# Minibinder design against the abasic site processing protein

The target was the abasic site processing protein of Planctomycetes bacterium Poly30.

Target sequence: MCGRYALTVEPDVLTALFALKALTEYDRRYNLAPSQEAPVIVRDGASEEHVARTMRWGLVPSWSKDSKIAYKTINARSETAAVKPSFRSAFKRRRCLVPASWFYEWKRDGKEKIPYRIRRVDGDPLAFAGLWEEWNGSGTEAARTTFTILTTSASDDLADLHDRMPCIVERPDFDRWLTPEIEDEEATARLLGPAPAGTLVTDRVSTRVNNVRNEGPELLTPDTMF

Starting binder sequence: HHHHHDDEDDEEDFDILDELFLEAAKEMKATYREFKASGGGGNPEEVFKKFDKIYEKGYKKAKKKIKSKDLAERFKIELQEYVKEMKELVAQ

In silico complex, binder last:
Amino acid sequence: MCGRYALTVEPDVLTALFALKALTEYDRRYNLAPSQEAPVIVRDGASEEHVARTMRWGLVPSWSKDSKIAYKTINARSETAAVKPSFRSAFKRRRCLVPASWFYEWKRDGKEKIPYRIRRVDGDPLAFAGLWEEWNGSGTEAARTTFTILTTSASDDLADLHDRMPCIVERPDFDRWLTPEIEDEEATARLLGPAPAGTLVTDRVSTRVNNVRNEGPELLTPDTMF
Amino acid sequence: HHHHHDDEDDEEDFDILDELFLEAAKEMKATYREFKASGGGGNPEEVFKKFDKIYEKGYKKAKKKIKSKDLAERFKIELQEYVKEMKELVAQ
Repeated sequence: MCGRYALTVEPDVLTALFALKALTEYDRRYNLAPSQEAPVIVRDGASEEHVARTMRWGLVPSWSKDSKIAYKTINARSETAAVKPSFRSAFKRRRCLVPASWFYEWKRDGKEKIPYRIRRVDGDPLAFAGLWEEWNGSGTEAARTTFTILTTSASDDLADLHDRMPCIVERPDFDRWLTPEIEDEEATARLLGPAPAGTLVTDRVSTRVNNVRNEGPELLTPDTMF
Repeated sequence: HHHHHDDEDDEEDFDILDELFLEAAKEMKATYREFKASGGGGNPEEVFKKFDKIYEKGYKKAKKKIKSKDLAERFKIELQEYVKEMKELVAQ
């Protein structure tokens, strides 16, 4: 499960990377967690331009009576999302890219879970394939726009960390992914497969990242070895 | 330290529905591939009837296996829409 990431790059970096028409404001975050809001990139249907929107992590299907499903919908398995009731409409019609500087995973070592960040070797930001949805709210909850991150099998770069990874979309494929009228299942599967070996590198980080309330660059400094 | 909040009945129902939907979708796609392999010369109405039977089987299983009436109703709606999409593919 991909359940934590960071977005620390400045807005003008995102603007250039995603060819956004307007500067997008957001806080730098070292520790983005489920239920929190983050910027995502969509293709605007009217202008056909890429735009940034703020959405909440944990997709709530438009037909849901409340937001409780969101804890199960922070990820969607790319292998089956097109035919799962919670995701199939968004897979056809409401795709997004989720920008990230890196993501976190925990390596099991007996009873301990050791946190690592996973980042691109080339230092550029990541773009996760995502899905989004508008939920009209309920009698007790306001309407909101939400997203999920698509996952795939882990590449060899992560083999001893975890068996899943977010689907990473490469820059030449951003527009193709964001354009929902493309219906070729095989071409879509190639966009959503594991990143090629050699794309990603891992670094051990502080266990302080485990507490979602912790933020800042000190999270990247590993704990002292015992 | 891995923490999941277990909502025992709803979580099981979601997993059962996912499996049942995948089964139905697989059967409908296989039926569609057979139609396309015949060069589209088969009778579309026979293909539509096969889709409807797959739908009815899947919905029957969902009603029998899951506890939530609301989730069973949502499954029905979603699978009906999938049948409509598959029929549109046959009609192209």

All structures and binding outcomes described here were computed, and none was measured.

1. The first variant changed leucine 22 to valine in the binder's first helix, where the leucine had rested against target Thr80. Relative to the starting design, predicted affinity rose sharply. Val22 kept Thr80 and also met target Lys84, while binder Leu17 gained contact with target Pro85 and binder Asp7 formed a salt bridge with target Lys68. The shorter side chain probably let the helix settle more snugly. This variant became the parent, the design on which further changes were made.

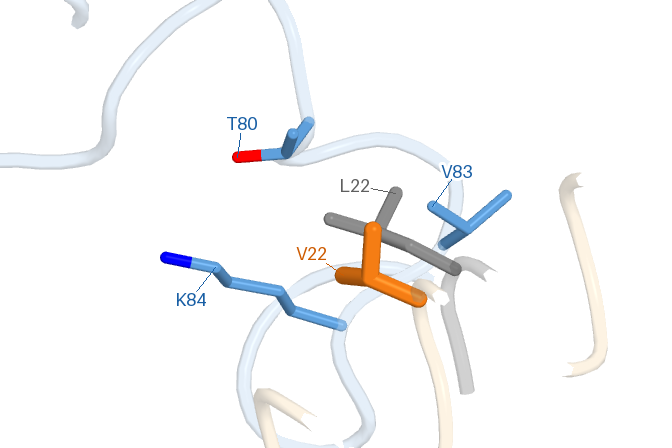
Leucine 22 to valine beside target Thr80, Val83 and Lys84, with the old side chain gray, the new one orange and target residues blue. The close-ups each come from a single predicted structure, whose polar contacts are dashed; the text follows the consensus of the predictions, so the two can differ.

2. Aspartate 18, in the first helix and lying against target Lys84, was changed to glutamine. Under this change, modelled binding was better. Gln18 kept Lys84 and hydrogen-bonded to target Ser86, including its backbone. Binder Phe14 also gained contact with target Lys72 and Thr73, and binder Asp7 with the Lys68 side chain. The longer, neutral amide seemed to suit Ser86 because it could both donate and accept hydrogen bonds. This became the new parent.

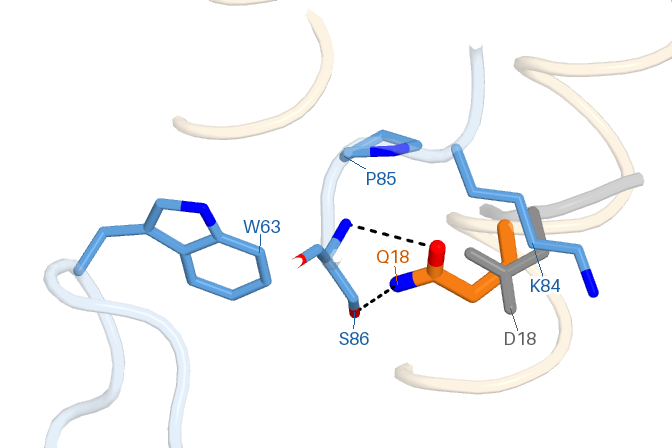
Aspartate 18 to glutamine, with target Trp63, Lys84, Pro85 and Ser86.

3. Methionine 86 to arginine altered a third-helix residue with no lasting target contact. The computed result was near parity with the parent. Arg86 likewise found no partner, which probably explained the indifference, although binder Tyr82 gained contact with target Arg88. The parent was retained.

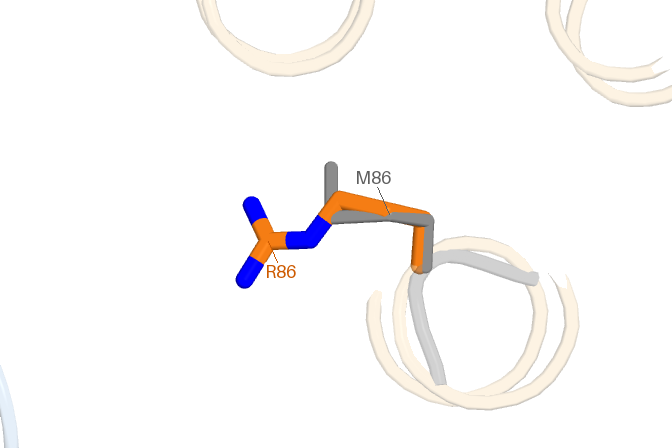
Methionine 86 to arginine, with no target residue near enough to draw.

4. Glutamate 78, in the third helix, was changed to leucine. The glutamate had touched target Pro85 and engaged target Arg88 through a salt bridge and a backbone hydrogen bond. With leucine in place, the binder was predicted to underperform the parent badly. Its position on the target could not be modelled reliably, so the new contacts were unknown. Losing the acidic partner of Arg88 was the likely cause, and Glu78 was kept.

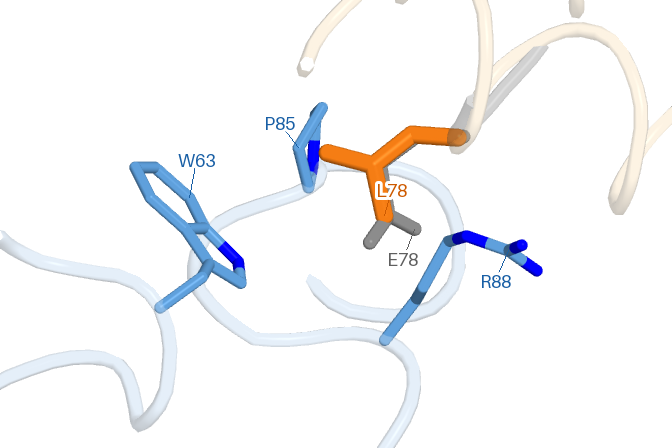
Glutamate 78 to leucine, overlaid on the parent's pose, with target Trp63, Pro85 and Arg88.

5. Aspartate 10 to glutamate lengthened a first-helix residue that had formed a salt bridge with target Lys65. Relative to the parent, this variant was expected to bind about the same. Glu10 held no persistent contact, and binder Asp7 no longer lay snugly against target Lys68. The Lys65 bridge therefore seemed dispensable, and the change was not adopted.

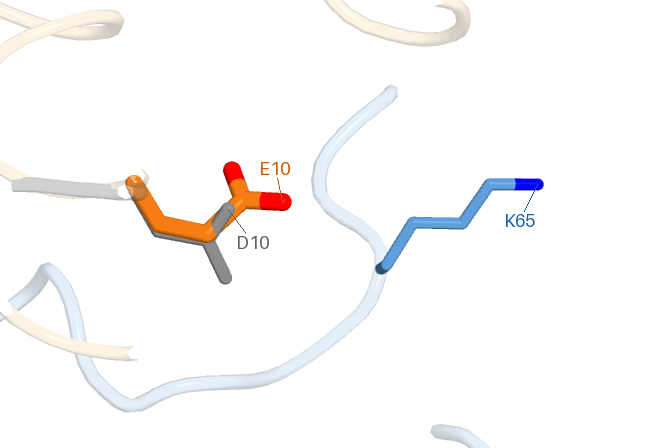
Aspartate 10 to glutamate, with target Lys65.

6. Phenylalanine 14, whose ring sat among target Trp63, Ile69, Lys72 and Thr73, was changed to methionine. The prediction for this first-helix change was a loss of binding. Met14 retained Trp63 and Ile69 but gave up Lys72 and Thr73. A slender, flexible chain apparently could not cover this patch as the broad ring had. Phe14 stayed.

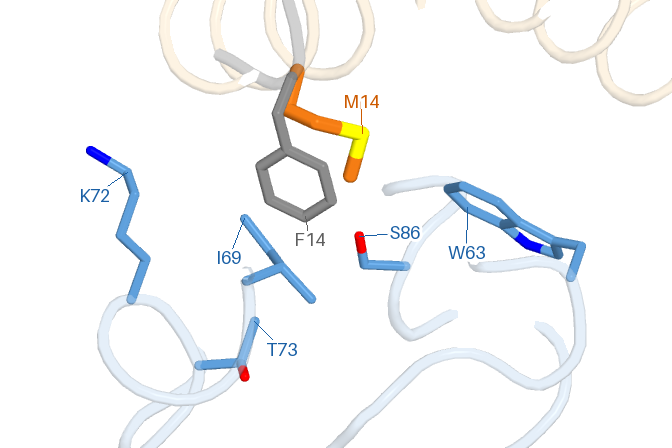
Phenylalanine 14 to methionine, with target Trp63, Ile69, Lys72, Thr73 and Ser86.

7. The neighboring aspartate 15, which had formed a salt bridge with target Lys72, was changed to tyrosine. Predicted affinity fell below the parent's. Tyr15 made no lasting contact, binder Phe14 lost target Lys72, and binder Glu11 no longer rested on target Tyr71. A new bridge from binder Glu19 to target Lys84 did not compensate. The aspartate, which was kept, may have held Lys72 in place for the ring beside it.

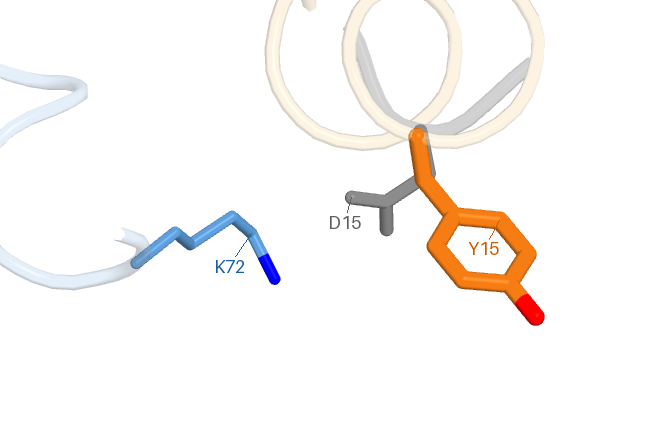
Aspartate 15 to tyrosine, with target Lys72.

8. Glutamine 92 to histidine changed the binder's C-terminal residue, which lay beyond the third helix without a regular target contact. Under this change, computed binding was essentially unaffected. His92 also stayed clear of the target, as might be expected of a loose chain end. The parent stood.

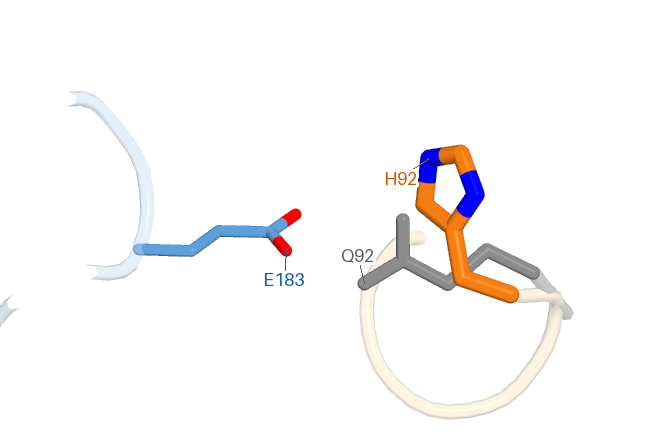
Glutamine 92 to histidine, with target Glu183.

9. Aspartate 7 to arginine reversed the charge of a first-helix residue that had lain against target Lys68 in a salt bridge. The predicted result was roughly level with the parent. Arg7 only grazed Lys68. The bridge was probably worth little, as is common for ion pairs exposed to water. Asp7 remained.

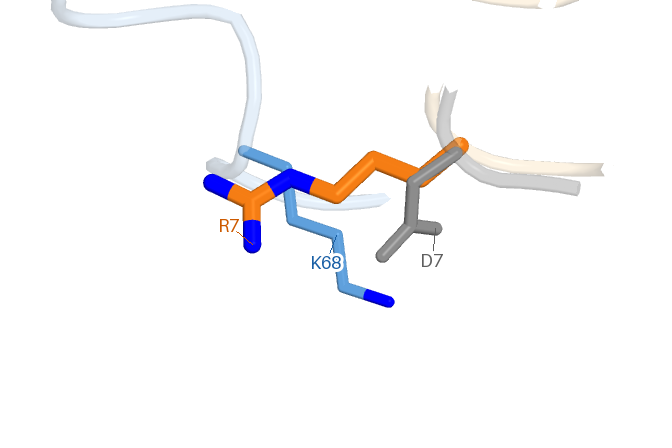
Aspartate 7 to arginine, with target Lys68.

10. Glutamine 18, which had touched target Lys84 and hydrogen-bonded to target Ser86, was changed to arginine. With arginine in place, the binder was predicted to fall far short of the parent, and no dependable bound arrangement emerged. A long, positive side chain may have been crowded here and repelled by Lys84, problems that neither aspartate nor glutamine would have posed. Gln18 was kept.

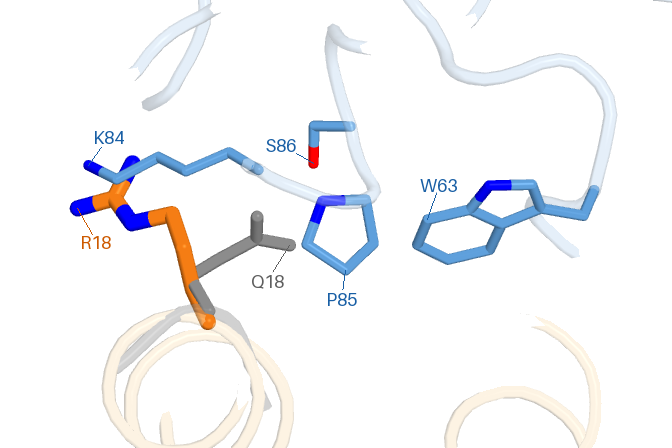
Glutamine 18 to arginine, overlaid on the parent's pose, with target Trp63, Lys84, Pro85 and Ser86.

11. Alanine 25 to isoleucine enlarged a first-helix residue that had sat against target Val83. This variant was expected to bind far worse than the parent. Ile25 still touched Val83, but binder Tyr82 lost that residue and binder Val22 lost target Thr80. The added bulk probably wedged the surfaces apart, and the alanine was retained.

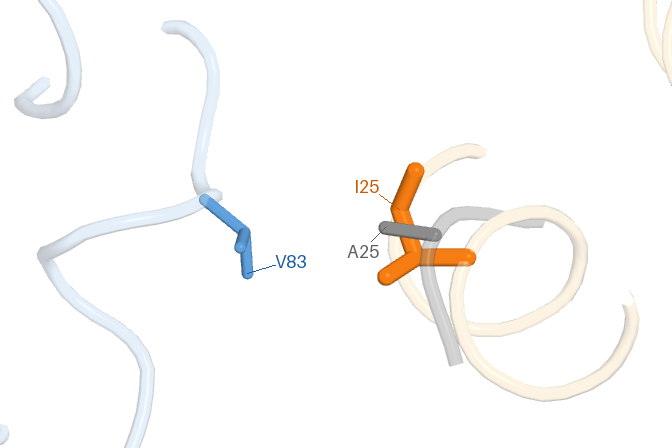
Alanine 25 to isoleucine, with target Val83.

12. Glutamate 85, in the third helix and salt-bridged to target Arg88 and Lys92, was changed to isoleucine. The computed verdict was weaker binding. Ile85 merely brushed Arg88, and the bridges were gone. As at binder position 78, a hydrocarbon side chain seemed a poor substitute for an acid facing this basic patch. The change was dropped.

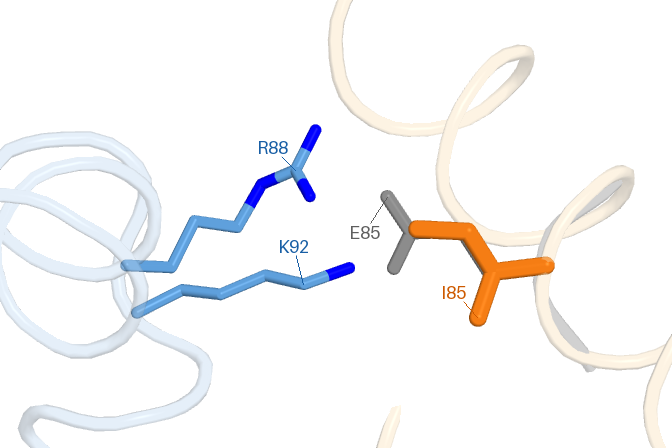
Glutamate 85 to isoleucine, with target Arg88 and Lys92.

13. Aspartate 7, the binder's salt-bridge partner for target Lys68, was changed to tryptophan. Predicted affinity was neither clearly raised nor lowered. Trp7 spread across target Lys68, Ile69 and Tyr71, yet the wider contact brought no evident benefit. Together with the arginine result, this suggested a peripheral position that tolerated very different side chains. The parent was unchanged.

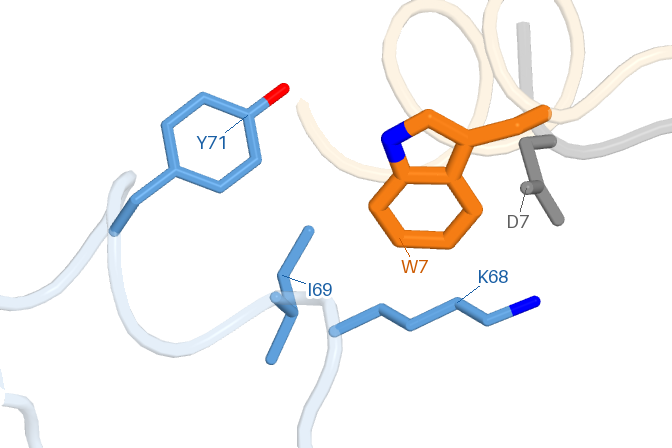
Aspartate 7 to tryptophan, with target Lys68, Ile69 and Tyr71.

14. Glutamine 92 to lysine put a positive side chain at the binder's unengaged C-terminus. Under this change, modelled binding stayed about the same. Lys92 made only glancing contact with target Glu183. As with histidine, the chain end appeared too loosely involved to matter, and Gln92 remained.

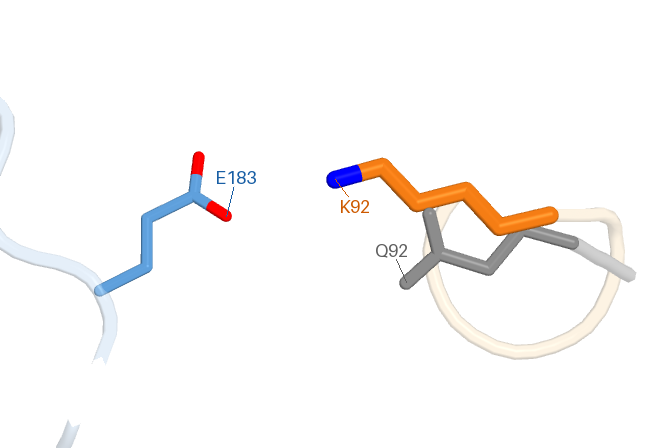
Glutamine 92 to lysine, with target Glu183.

15. Phenylalanine 21, a first-helix residue lying against target Val83, Pro85 and Arg88, was changed to methionine. The predicted result was a gain over the parent. Met21 kept only Pro85, while binder Leu17 gained target Trp63 and binder Asp7 loosened against target Lys68. The contacts did not fully explain the gain, though a slimmer side chain may have let Leu17 approach more closely. The change was adopted.

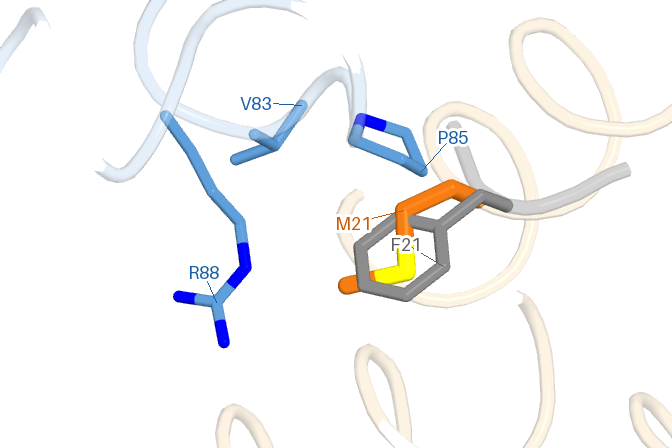
Phenylalanine 21 to methionine, with target Val83, Pro85 and Arg88.

The best design combined leucine 22 to valine, aspartate 18 to glutamine and phenylalanine 21 to methionine. It was predicted to bind far better than the starting design, and its interface was modelled with confidence.

Final binder sequence: HHHHHDDEDDEEDFDILQELMVEAAKEMKATYREFKASGGGGNPEEVFKKFDKIYEKGYKKAKKKIKSKDLAERFKIELQEYVKEMKELVAQ

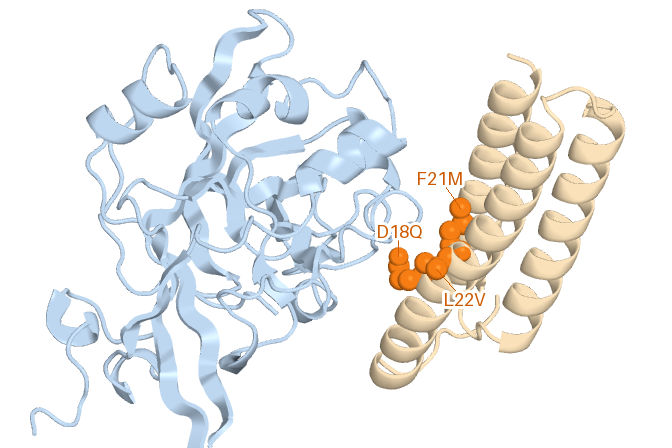
The final complex, with the target pale blue, the binder pale orange and the side chains that differ from the start as orange spheres.

The predictions favored modestly sized nonpolar side chains where the first helix crossed target Thr80 to Pro85: methionine at binder position 21, valine at 22 and alanine at 25. Binder position 14 did better with an aromatic ring spanning target Trp63, Ile69, Lys72 and Thr73, and position 18 with a neutral amide able to hydrogen-bond to target Ser86. Acids were favored at binder position 15, facing target Lys72, at 78, facing target Arg88, and at 85, facing target Arg88 and Lys92.

The changes to avoid, according to the predictions, were extra bulk at binder position 25, arginine at 18, loss of the ring at 14 and hydrophobic replacements for those acids. Binder positions 7, 10, 86 and 92 were indifferent to the changes tried, so neither every salt bridge nor every added contact was worth pursuing.